A leucine on a surface loop marked the binding site on Immunity protein 35 from Pseudonocardiaceae, where the starting nanobody met it with CDR1, CDR3 and its framework at once. All structures and binding changes described here were computed, and none was measured.

Target sequence: MEVTRADAVERARTALQDHYGKDLHDDELGTVVVQEELVEEYPAAWLVPFASEHFIRTGDLNYALVPSVLLVPKDGSPAHYPPSAIPVVEYLENVASGRTQWLG

Starting nanobody: QVQLQESGGGLVQAGGSLRLSCAASGTISDIDLAGWYRQAPGKERELVAGINIYGLTFYADSVKGRFTISRDNAKNTVYLQMNSLKPEDTAVYYCAVLRVIGGDTRDRKVYWGQGTQVTVSS

Backbone model:
Amino acid sequence: MEVTRADAVERARTALQDHYGKDLHDDELGTVVVQEELVEEYPAAWLVPFASEHFIRTGDLNYALVPSVLLVPKDGSPAHYPPSAIPVVEYLENVASGRTQWLG
Amino acid sequence: QVQLQESGGGLVQAGGSLRLSCAASGTISDIDLAGWYRQAPGKERELVAGINIYGLTFYADSVKGRFTISRDNAKNTVYLQMNSLKPEDTAVYYCAVLRVIGGDTRDRKVYWGQGTQVTVSS
Repeated sequence: MEVTRADAVERARTALQDHYGKDLHDDELGTVVVQEELVEEYPAAWLVPFASEHFIRTGDLNYALVPSVLLVPKDGSPAHYPPSAIPVVEYLENVASGRTQWLG
Repeated sequence: QVQLQESGGGLVQAGGSLRLSCAASGTISDIDLAGWYRQAPGKERELVAGINIYGLTFYADSVKGRFTISRDNAKNTVYLQMNSLKPEDTAVYYCAVLRVIGGDTRDRKVYWGQGTQVTVSS
């Protein structure tokens, strides 16, 4: 049973609640939203972008989120932030080929 | 400490192209977000384009289809390719980077360059 696009969005939202609380809100950065229209599919995972509502509206770097992407593995493994040390596409290729395991 | 130096500005006729560069010095392997902003005299500074550590890009509506942001991690440089320039693109363009310190998203620093003038004549 492969994780669908809709499943990935919901799993990403749940993972964000672990960081930002049930209301998806940071006292300094504001409300956090999943950017569903920007979700990308890869062989091993969904790439699910998110941002603060304030940053989406204004472009103000002081309201940009870091990290700003979650990976949702298609095999049902936990959603996690990509490692920052390597490009995300390379990480995803390494997992898909069996060269590495999910690091989250 | 990160220092940013913009280059590539100047005077160009409408319809022309310019490529802005923003070279970062110091340790920049963990630049979390980079962006280009512009400010015309008497106007508020506005976001033009941004690129995050994962390569995702975003643009102001006024420049979509004409401007392209990119980064070269090996050179610690962020670029803005500006095509089909219009007189209303005339402004000082600033490079900015966001860096998260110590792994805590709230412990963060924004660095700004000094700006480079772009003037588009009709």

Numbering ran sequentially along each chain, without an antibody scheme. The leucine was target Leu61, surrounded by binder Leu33, Tyr37 and Val110, while binder Arg108 hydrogen-bonded to the loop's backbone. Target Val66 lay against binder Asp32 and Val100. CDR2 covered further hydrophobic surface, with Tyr54 on target Val69, Pro82 and Val88, Leu56 on target Pro49, and Phe58 on target Phe55. Each trial altered the incumbent, the best design up to that point.

## Trial 1

Tyrosine in place of Leu33, with arginine in place of Ile53, was predicted to improve binding. The tyrosine kept leucine's partners, target Phe55 and Leu61, perhaps covering them more broadly with its ring. Position 53 only grazed target Ser84 before and after, while binder Phe58 gained contact with target Leu38. Both swaps were carried forward, their separate effects unknown.

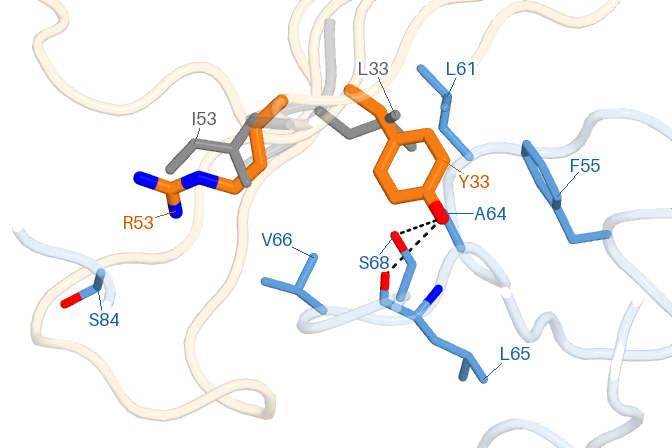
Tyrosine in place of Leu33 and arginine in place of Ile53 near target Phe55, Leu61 and Ser84, with old side chains gray, new ones orange and target residues blue. Throughout, dashed lines are the polar contacts of just the one model drawn; the text counts only contacts that most of the models share.

## Trial 2

With lysine in place of Tyr33, threonine in place of Leu56, arginine in place of Leu98 and glutamate in place of Arg108, the design came out far behind in the prediction. It could not be placed reliably on the target. Putting charges at binder positions 33 and 98, beside hydrophobic target Leu61, was one plausible cause. Another was that glutamate could not donate Arg108's hydrogen bonds to the target backbone.

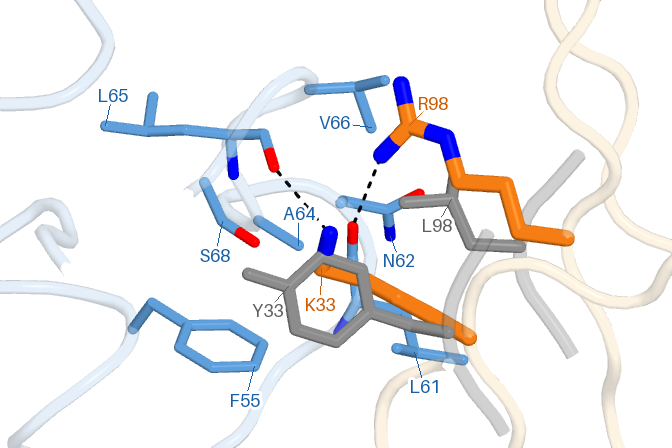
Lysine in place of Tyr33 and arginine in place of Leu98, near target Phe55, Leu61 and Val66.

## Trial 3

Proline in place of Thr105 and tyrosine in place of Arg108 were predicted to destabilize the complex greatly. Thr105 had rested on target Val66, and Arg108 had bonded to the backbone of target Leu61 and Ala64. The variant's position was too uncertain to assign contacts, though tyrosine seemed a poor substitute for arginine's flexible reach and hydrogen-bond donors.

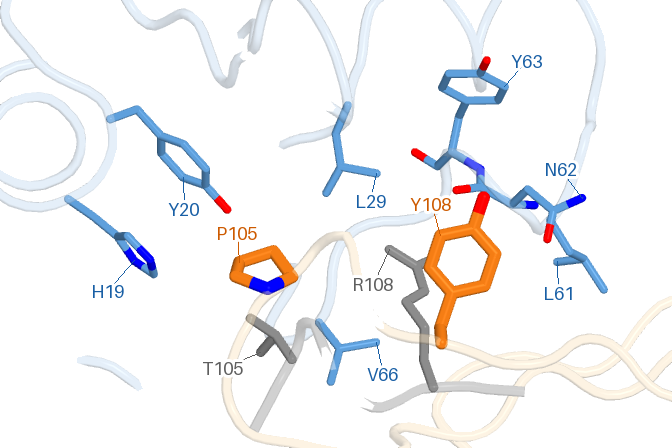
Proline in place of Thr105 and tyrosine in place of Arg108, overlaid on the incumbent's pose near target Leu61 and Val66.

## Trial 4

The variant with leucine in place of Tyr54 and tryptophan in place of Phe58 was far inferior by the score. Tyr54 had spanned target Ser68, Val69, Pro82 and Val88, and Phe58 had met target Leu38. No dependable arrangement emerged, so either the lost ring at 54 or the added bulk at 58 could have been responsible.

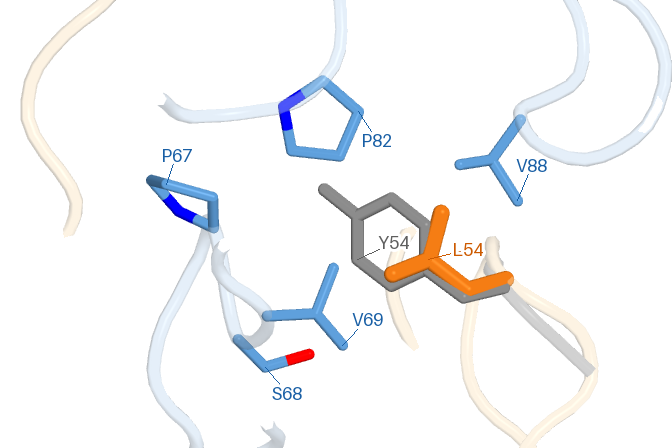
Leucine in place of Tyr54, overlaid on the incumbent's pose near target Val69, Pro82 and Val88.

## Trial 5

Glutamate in place of Asp32 and valine in place of Leu56 improved the modelled interface greatly. The longer acid stayed against target Val66. Valine kept target Pro49 and added target Leu38, suggesting that a compact, branched side chain suited this hydrophobic patch. Contact with target Leu61 was gained by binder Leu98 and lost by binder Tyr37. The pair entered the incumbent together.

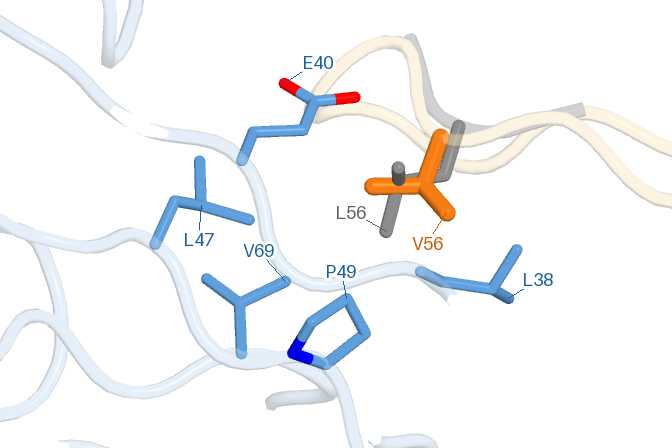
Valine in place of Leu56, near target Leu38 and Pro49.

## Trial 6

Lysine in place of Asn52, together with methionine in place of Tyr54, was predicted to impair binding. Lysine retained the hydrogen bond to target Ser68 and added bonds to target Gln35 and the backbone of target Phe50 and Ser68. Methionine kept tyrosine's partners. Binder Tyr33 gained a bond to target Ser68, while binder Arg53 lost one it had by then formed to the backbone of target Ser84. The new bonds may not have repaid the cost of burying a charge or removing a ring.

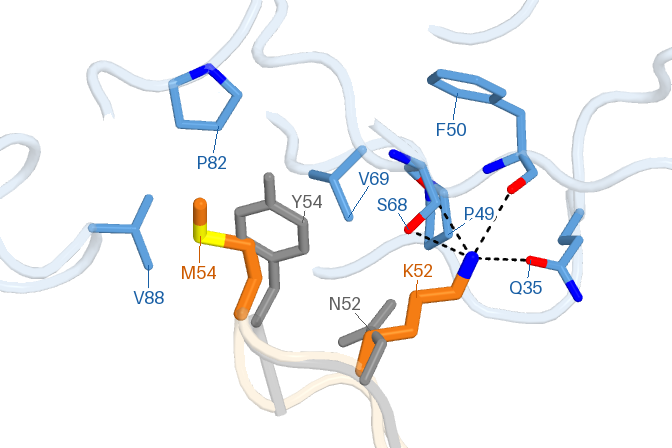
Lysine in place of Asn52 and methionine in place of Tyr54, near target Gln35, Ser68 and Pro82.

## Trial 7

With isoleucine in place of Tyr33 and serine in place of Gly103, the design came out ahead in the prediction. Tyr33 had touched target Phe55, Leu61 and Ala64 and bonded to the backbone of target Leu65; isoleucine kept only Leu61. Binder Arg108 also lost its bond to that leucine's backbone, and position 103 made no lasting contact in either form. The contacts did not explain the gain. Both swaps were retained.

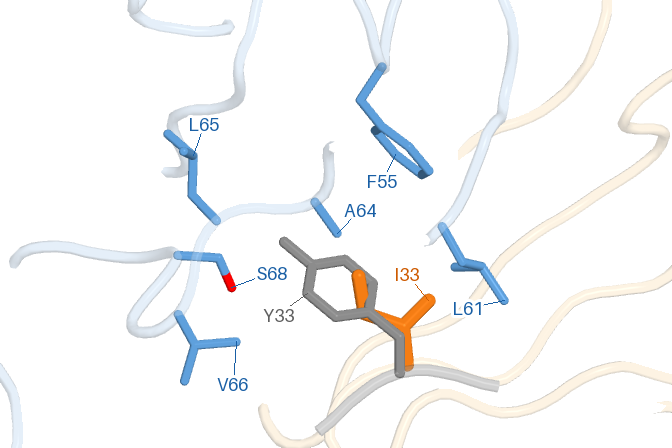
Isoleucine in place of Tyr33, near target Phe55, Leu61 and Leu65.

## Trial 8

Arginine in place of Gly55 and serine in place of Arg108 made the modelled interface deteriorate. Binder position 55 merely brushed target Glu40 either way. Arg108 had been bonding to the backbone of target Asn62 and Ala64, whereas serine, probably too short to reach, held no stable contact.

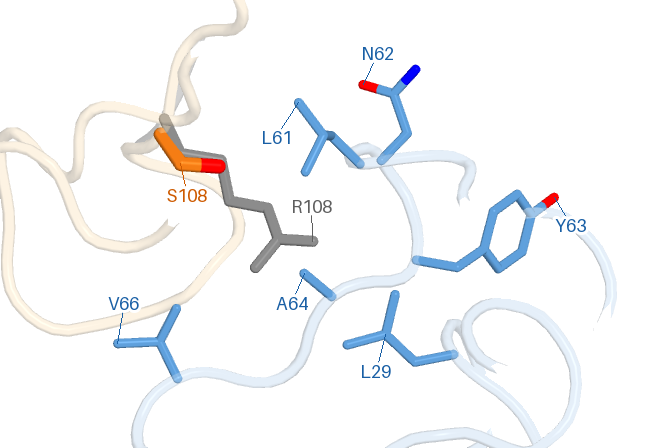
Serine in place of Arg108, near target Asn62 and Ala64.

## Trial 9

Asparagine in place of Asp30, threonine in place of Ala34, arginine in place of Thr57 and proline in place of Thr105 were together predicted to stabilize the complex. Positions 30 and 34 had no persistent target contact, 57 stayed at the fringe of target Leu38, and 105 remained on target Val66. Binder Tyr37 regained target Leu61. Proline may have stiffened CDR3, or the more positive charge may have suited an acidic target. All four swaps joined the incumbent, and proline's acceptance here pointed to the loss of Arg108 as the likelier problem in trial 3.

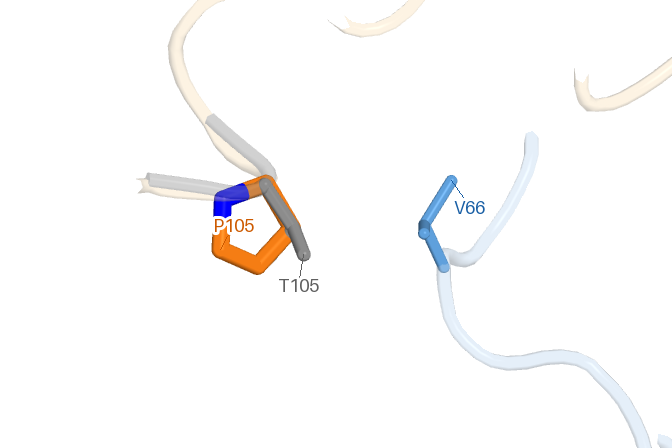
Proline in place of Thr105, beside target Val66.

## Trial 10

Leucine in place of Tyr54 and methionine in place of Arg57 left the design far behind in the prediction. Leucine still reached target Val69, Pro82 and Val88, and position 57 remained peripheral. Binder Arg53 gained packing against target Ser84, but binder Val56 lost target Leu38. Leucine may have filled the site less well than a flat ring, although the lost charge at 57 could also have mattered.

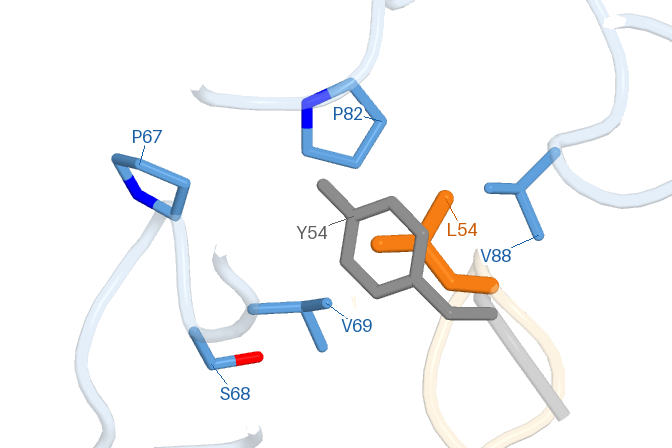
Leucine in place of Tyr54, near target Val69, Pro82 and Val88.

## Trial 11

Lysine in place of Arg57 and isoleucine in place of Val97 left predicted binding essentially unchanged. Both swaps preserved side-chain character at positions that only skimmed the target, at its Leu38 and Leu61 respectively. The incumbent stayed.

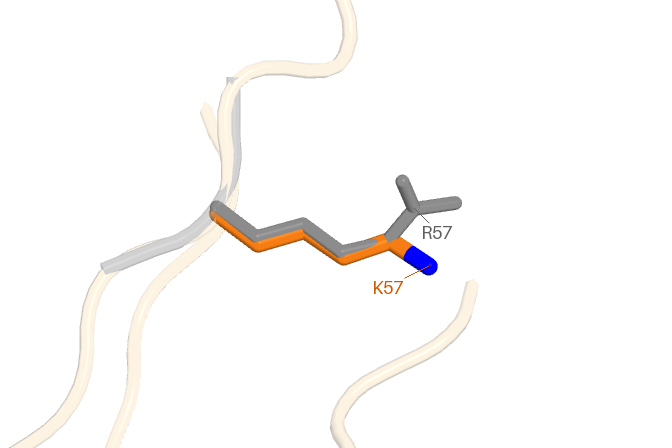
Lysine in place of Arg57, with no target residue near enough to draw.

## Trial 12

Phenylalanine in place of Tyr54, with isoleucine in place of Leu98, was predicted to impair binding severely. The ring still met target Val69, Pro82 and Val88, and isoleucine still met target Leu61, but binder Arg53 lost its bond to the backbone of target Ser84. Tyrosine's hydroxyl may have helped position CDR2, or the altered branching at 98 may have disturbed CDR3.

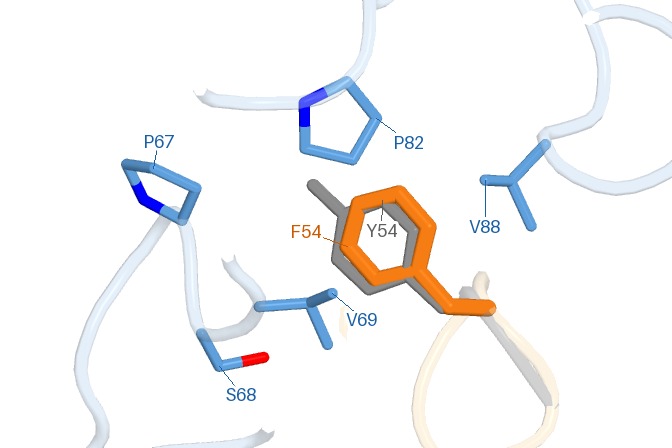
Phenylalanine in place of Tyr54, near target Val69, Pro82 and Val88.

## Trial 13

With isoleucine in place of Phe58 and glutamate in place of Val97, the variant was about level by the score. Isoleucine maintained the contact with target Phe55, suggesting that position 58 did not require a ring. Position 97 hardly engaged target Leu61, which may explain why a charge was tolerated. Neither swap was kept.

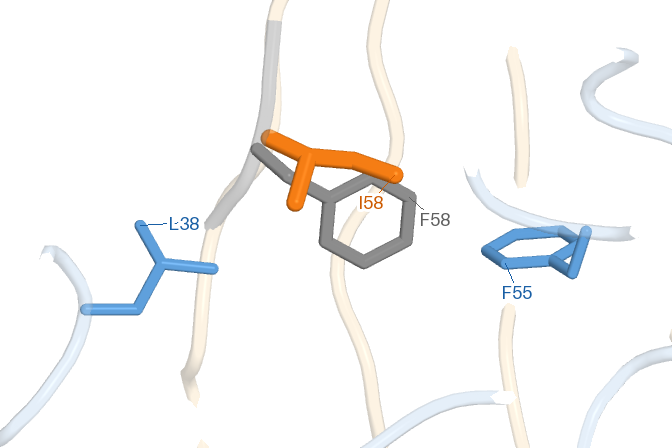
Isoleucine in place of Phe58, near target Leu38 and Phe55.

## Trial 14

Under phenylalanine in place of Val56 and serine in place of Pro105, the modelled interface deteriorated sharply. The ring extended beyond target Leu38 and Pro49 to target Glu40, Leu47 and Val69. Serine added a bond to the backbone of target Val66, and binder Arg108 added one to that of target Leu61. However, binder Asn52 lost its bond to target Ser68, possibly because the bulky ring displaced CDR2.

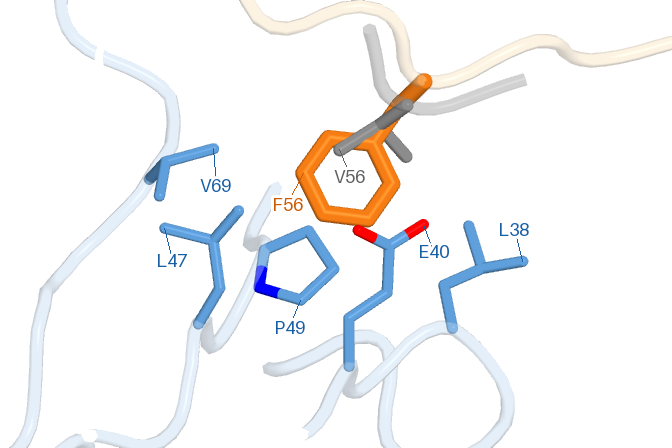
Phenylalanine in place of Val56, near target Leu38, Glu40, Leu47, Pro49 and Val69.

## Trial 15

Leucine in place of Glu32, tryptophan in place of Ile33, threonine in place of Val56 and leucine in place of Arg57 gave a design far inferior by the score. No trustworthy binding geometry was found. The swaps simultaneously altered the partners of target Val66, Leu61, Leu38 and Pro49. Crowding at 33 or a hydroxyl on the hydrophobic patch at 56 was a plausible cause, but neither was isolated.

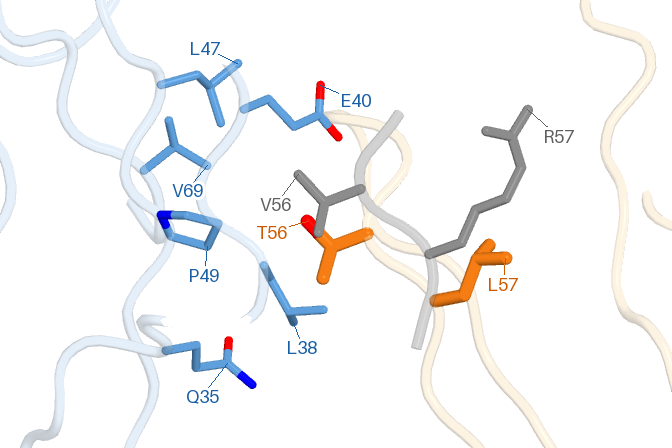
Threonine in place of Val56 and leucine in place of Arg57, near target Leu38 and Pro49.

## Trial 16

Leucine in place of both Phe58 and Val97, lysine in place of Arg108 and arginine in place of Val110 were predicted to destabilize the complex. Position 58 nearly lost target Phe55, and 97 stayed marginal. Lysine touched target Val66 and kept the backbone bond to target Ala64 but dropped the one to Asn62. Arg110 held target Leu61 while packing against and bonding to target Asn62, and binder Tyr37 lost target Leu61. The new contacts apparently did not offset the losses.

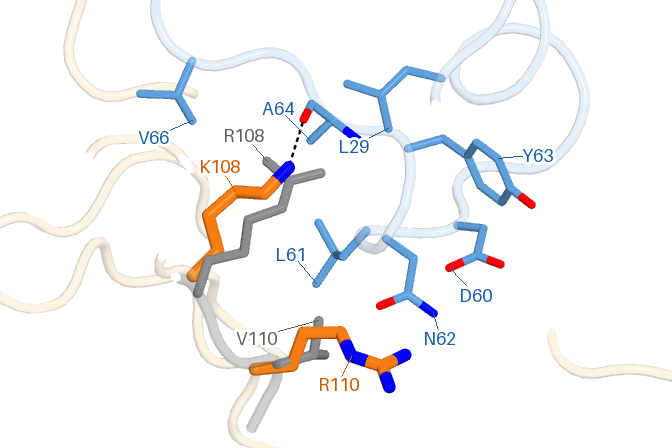
Lysine in place of Arg108 and arginine in place of Val110, near target Leu61, Asn62 and Ala64.

## Trial 17

Glycine in place of Asn52, asparagine in place of Tyr54, methionine in place of Pro105 and lysine in place of Arg108 came out far behind in the prediction. Glycine gave up the bond to target Ser68, and asparagine kept only a glancing contact with target Val69. Methionine stayed on target Val66, while lysine again bonded to target Ala64 without Asn62. Losses in both CDR2 and CDR3 probably added up.

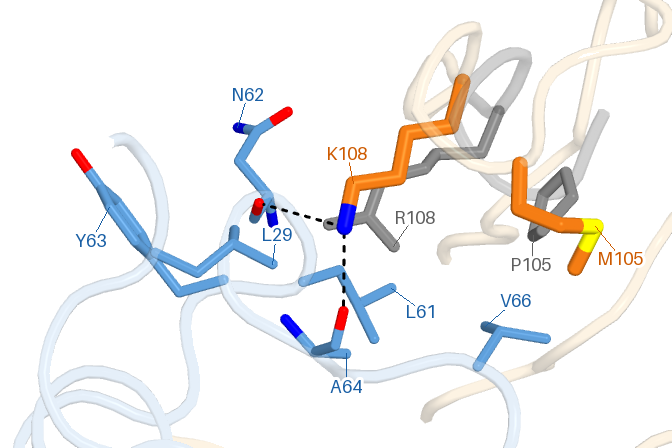
Lysine in place of Arg108 and methionine in place of Pro105, near target Asn62, Ala64 and Val66.

## Trial 18

Valine in place of Glu32 and serine in place of Arg108 were predicted to impair binding greatly. Valine remained against target Val66, but serine again forfeited the bonds to the target loop, and binder Arg53 lost its bond to target Ser84. The drop was larger than in trial 8, hinting that Glu32 mattered too, though that earlier trial had also changed binder position 55.

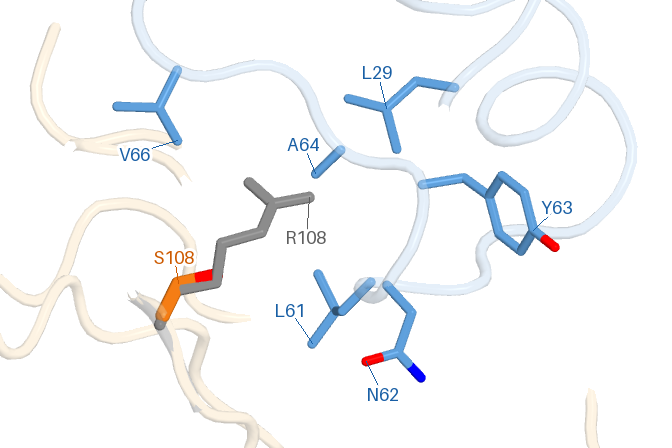
Serine in place of Arg108, near target Asn62, Ala64 and Val66.

## The final design

The best design was the one from trial 9, far superior to the start by the score. It carried the new residues Asn30, Glu32, Ile33, Thr34, Arg53, Val56, Arg57, Ser103 and Pro105, and its interface was predicted with confidence.

Final sequence: QVQLQESGGGLVQAGGSLRLSCAASGTISNIEITGWYRQAPGKERELVAGINRYGVRFYADSVKGRFTISRDNAKNTVYLQMNSLKPEDTAVYYCAVLRVIGSDPRDRKVYWGQGTQVTVSS

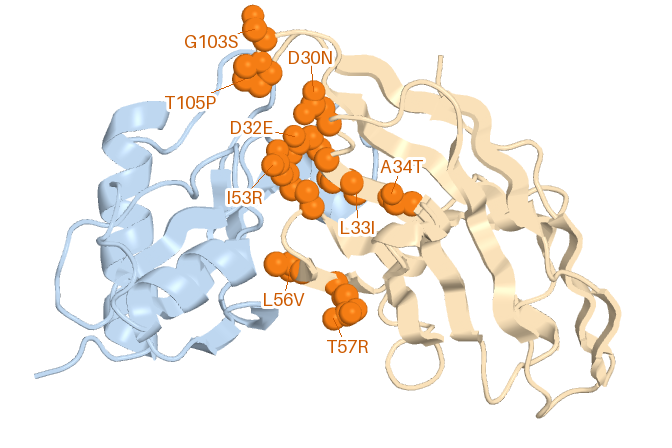
The whole final complex, with the target pale blue, the binder pale orange and side chains that differ from the start as orange spheres.

The predictions favored a binder that enclosed the target's hydrophobic loop residues and hydrogen-bonded to the nearby backbone. Binder Ile33, Tyr37, Leu98 and Val110 surrounded target Leu61, and binder Glu32, Val100 and Pro105 covered target Val66. Binder Tyr37 bonded to the backbone of target Gly59, and Arg108 to that of target Asn62 and Ala64. In CDR2, the preferred residues were asparagine at 52 for target Ser68, arginine at 53 for the backbone of target Ser84, tyrosine at 54 for target Val69, Pro82 and Val88, and compact valine at 56 for target Leu38 and Pro49. Phenylalanine or isoleucine served at 58, while peripheral positions 57 and 97 allowed some variation.

Because swaps always came in groups, each preference was an inference. Still, every variant that replaced binder Tyr54 or Arg108 fell behind, even with phenylalanine or lysine as the close substitute. The predictions also disfavored designs that replaced Asn52, put lysine or tryptophan at 33, a purely hydrophobic residue at 32, or threonine or phenylalanine at 56, even where a larger side chain reached more of the target.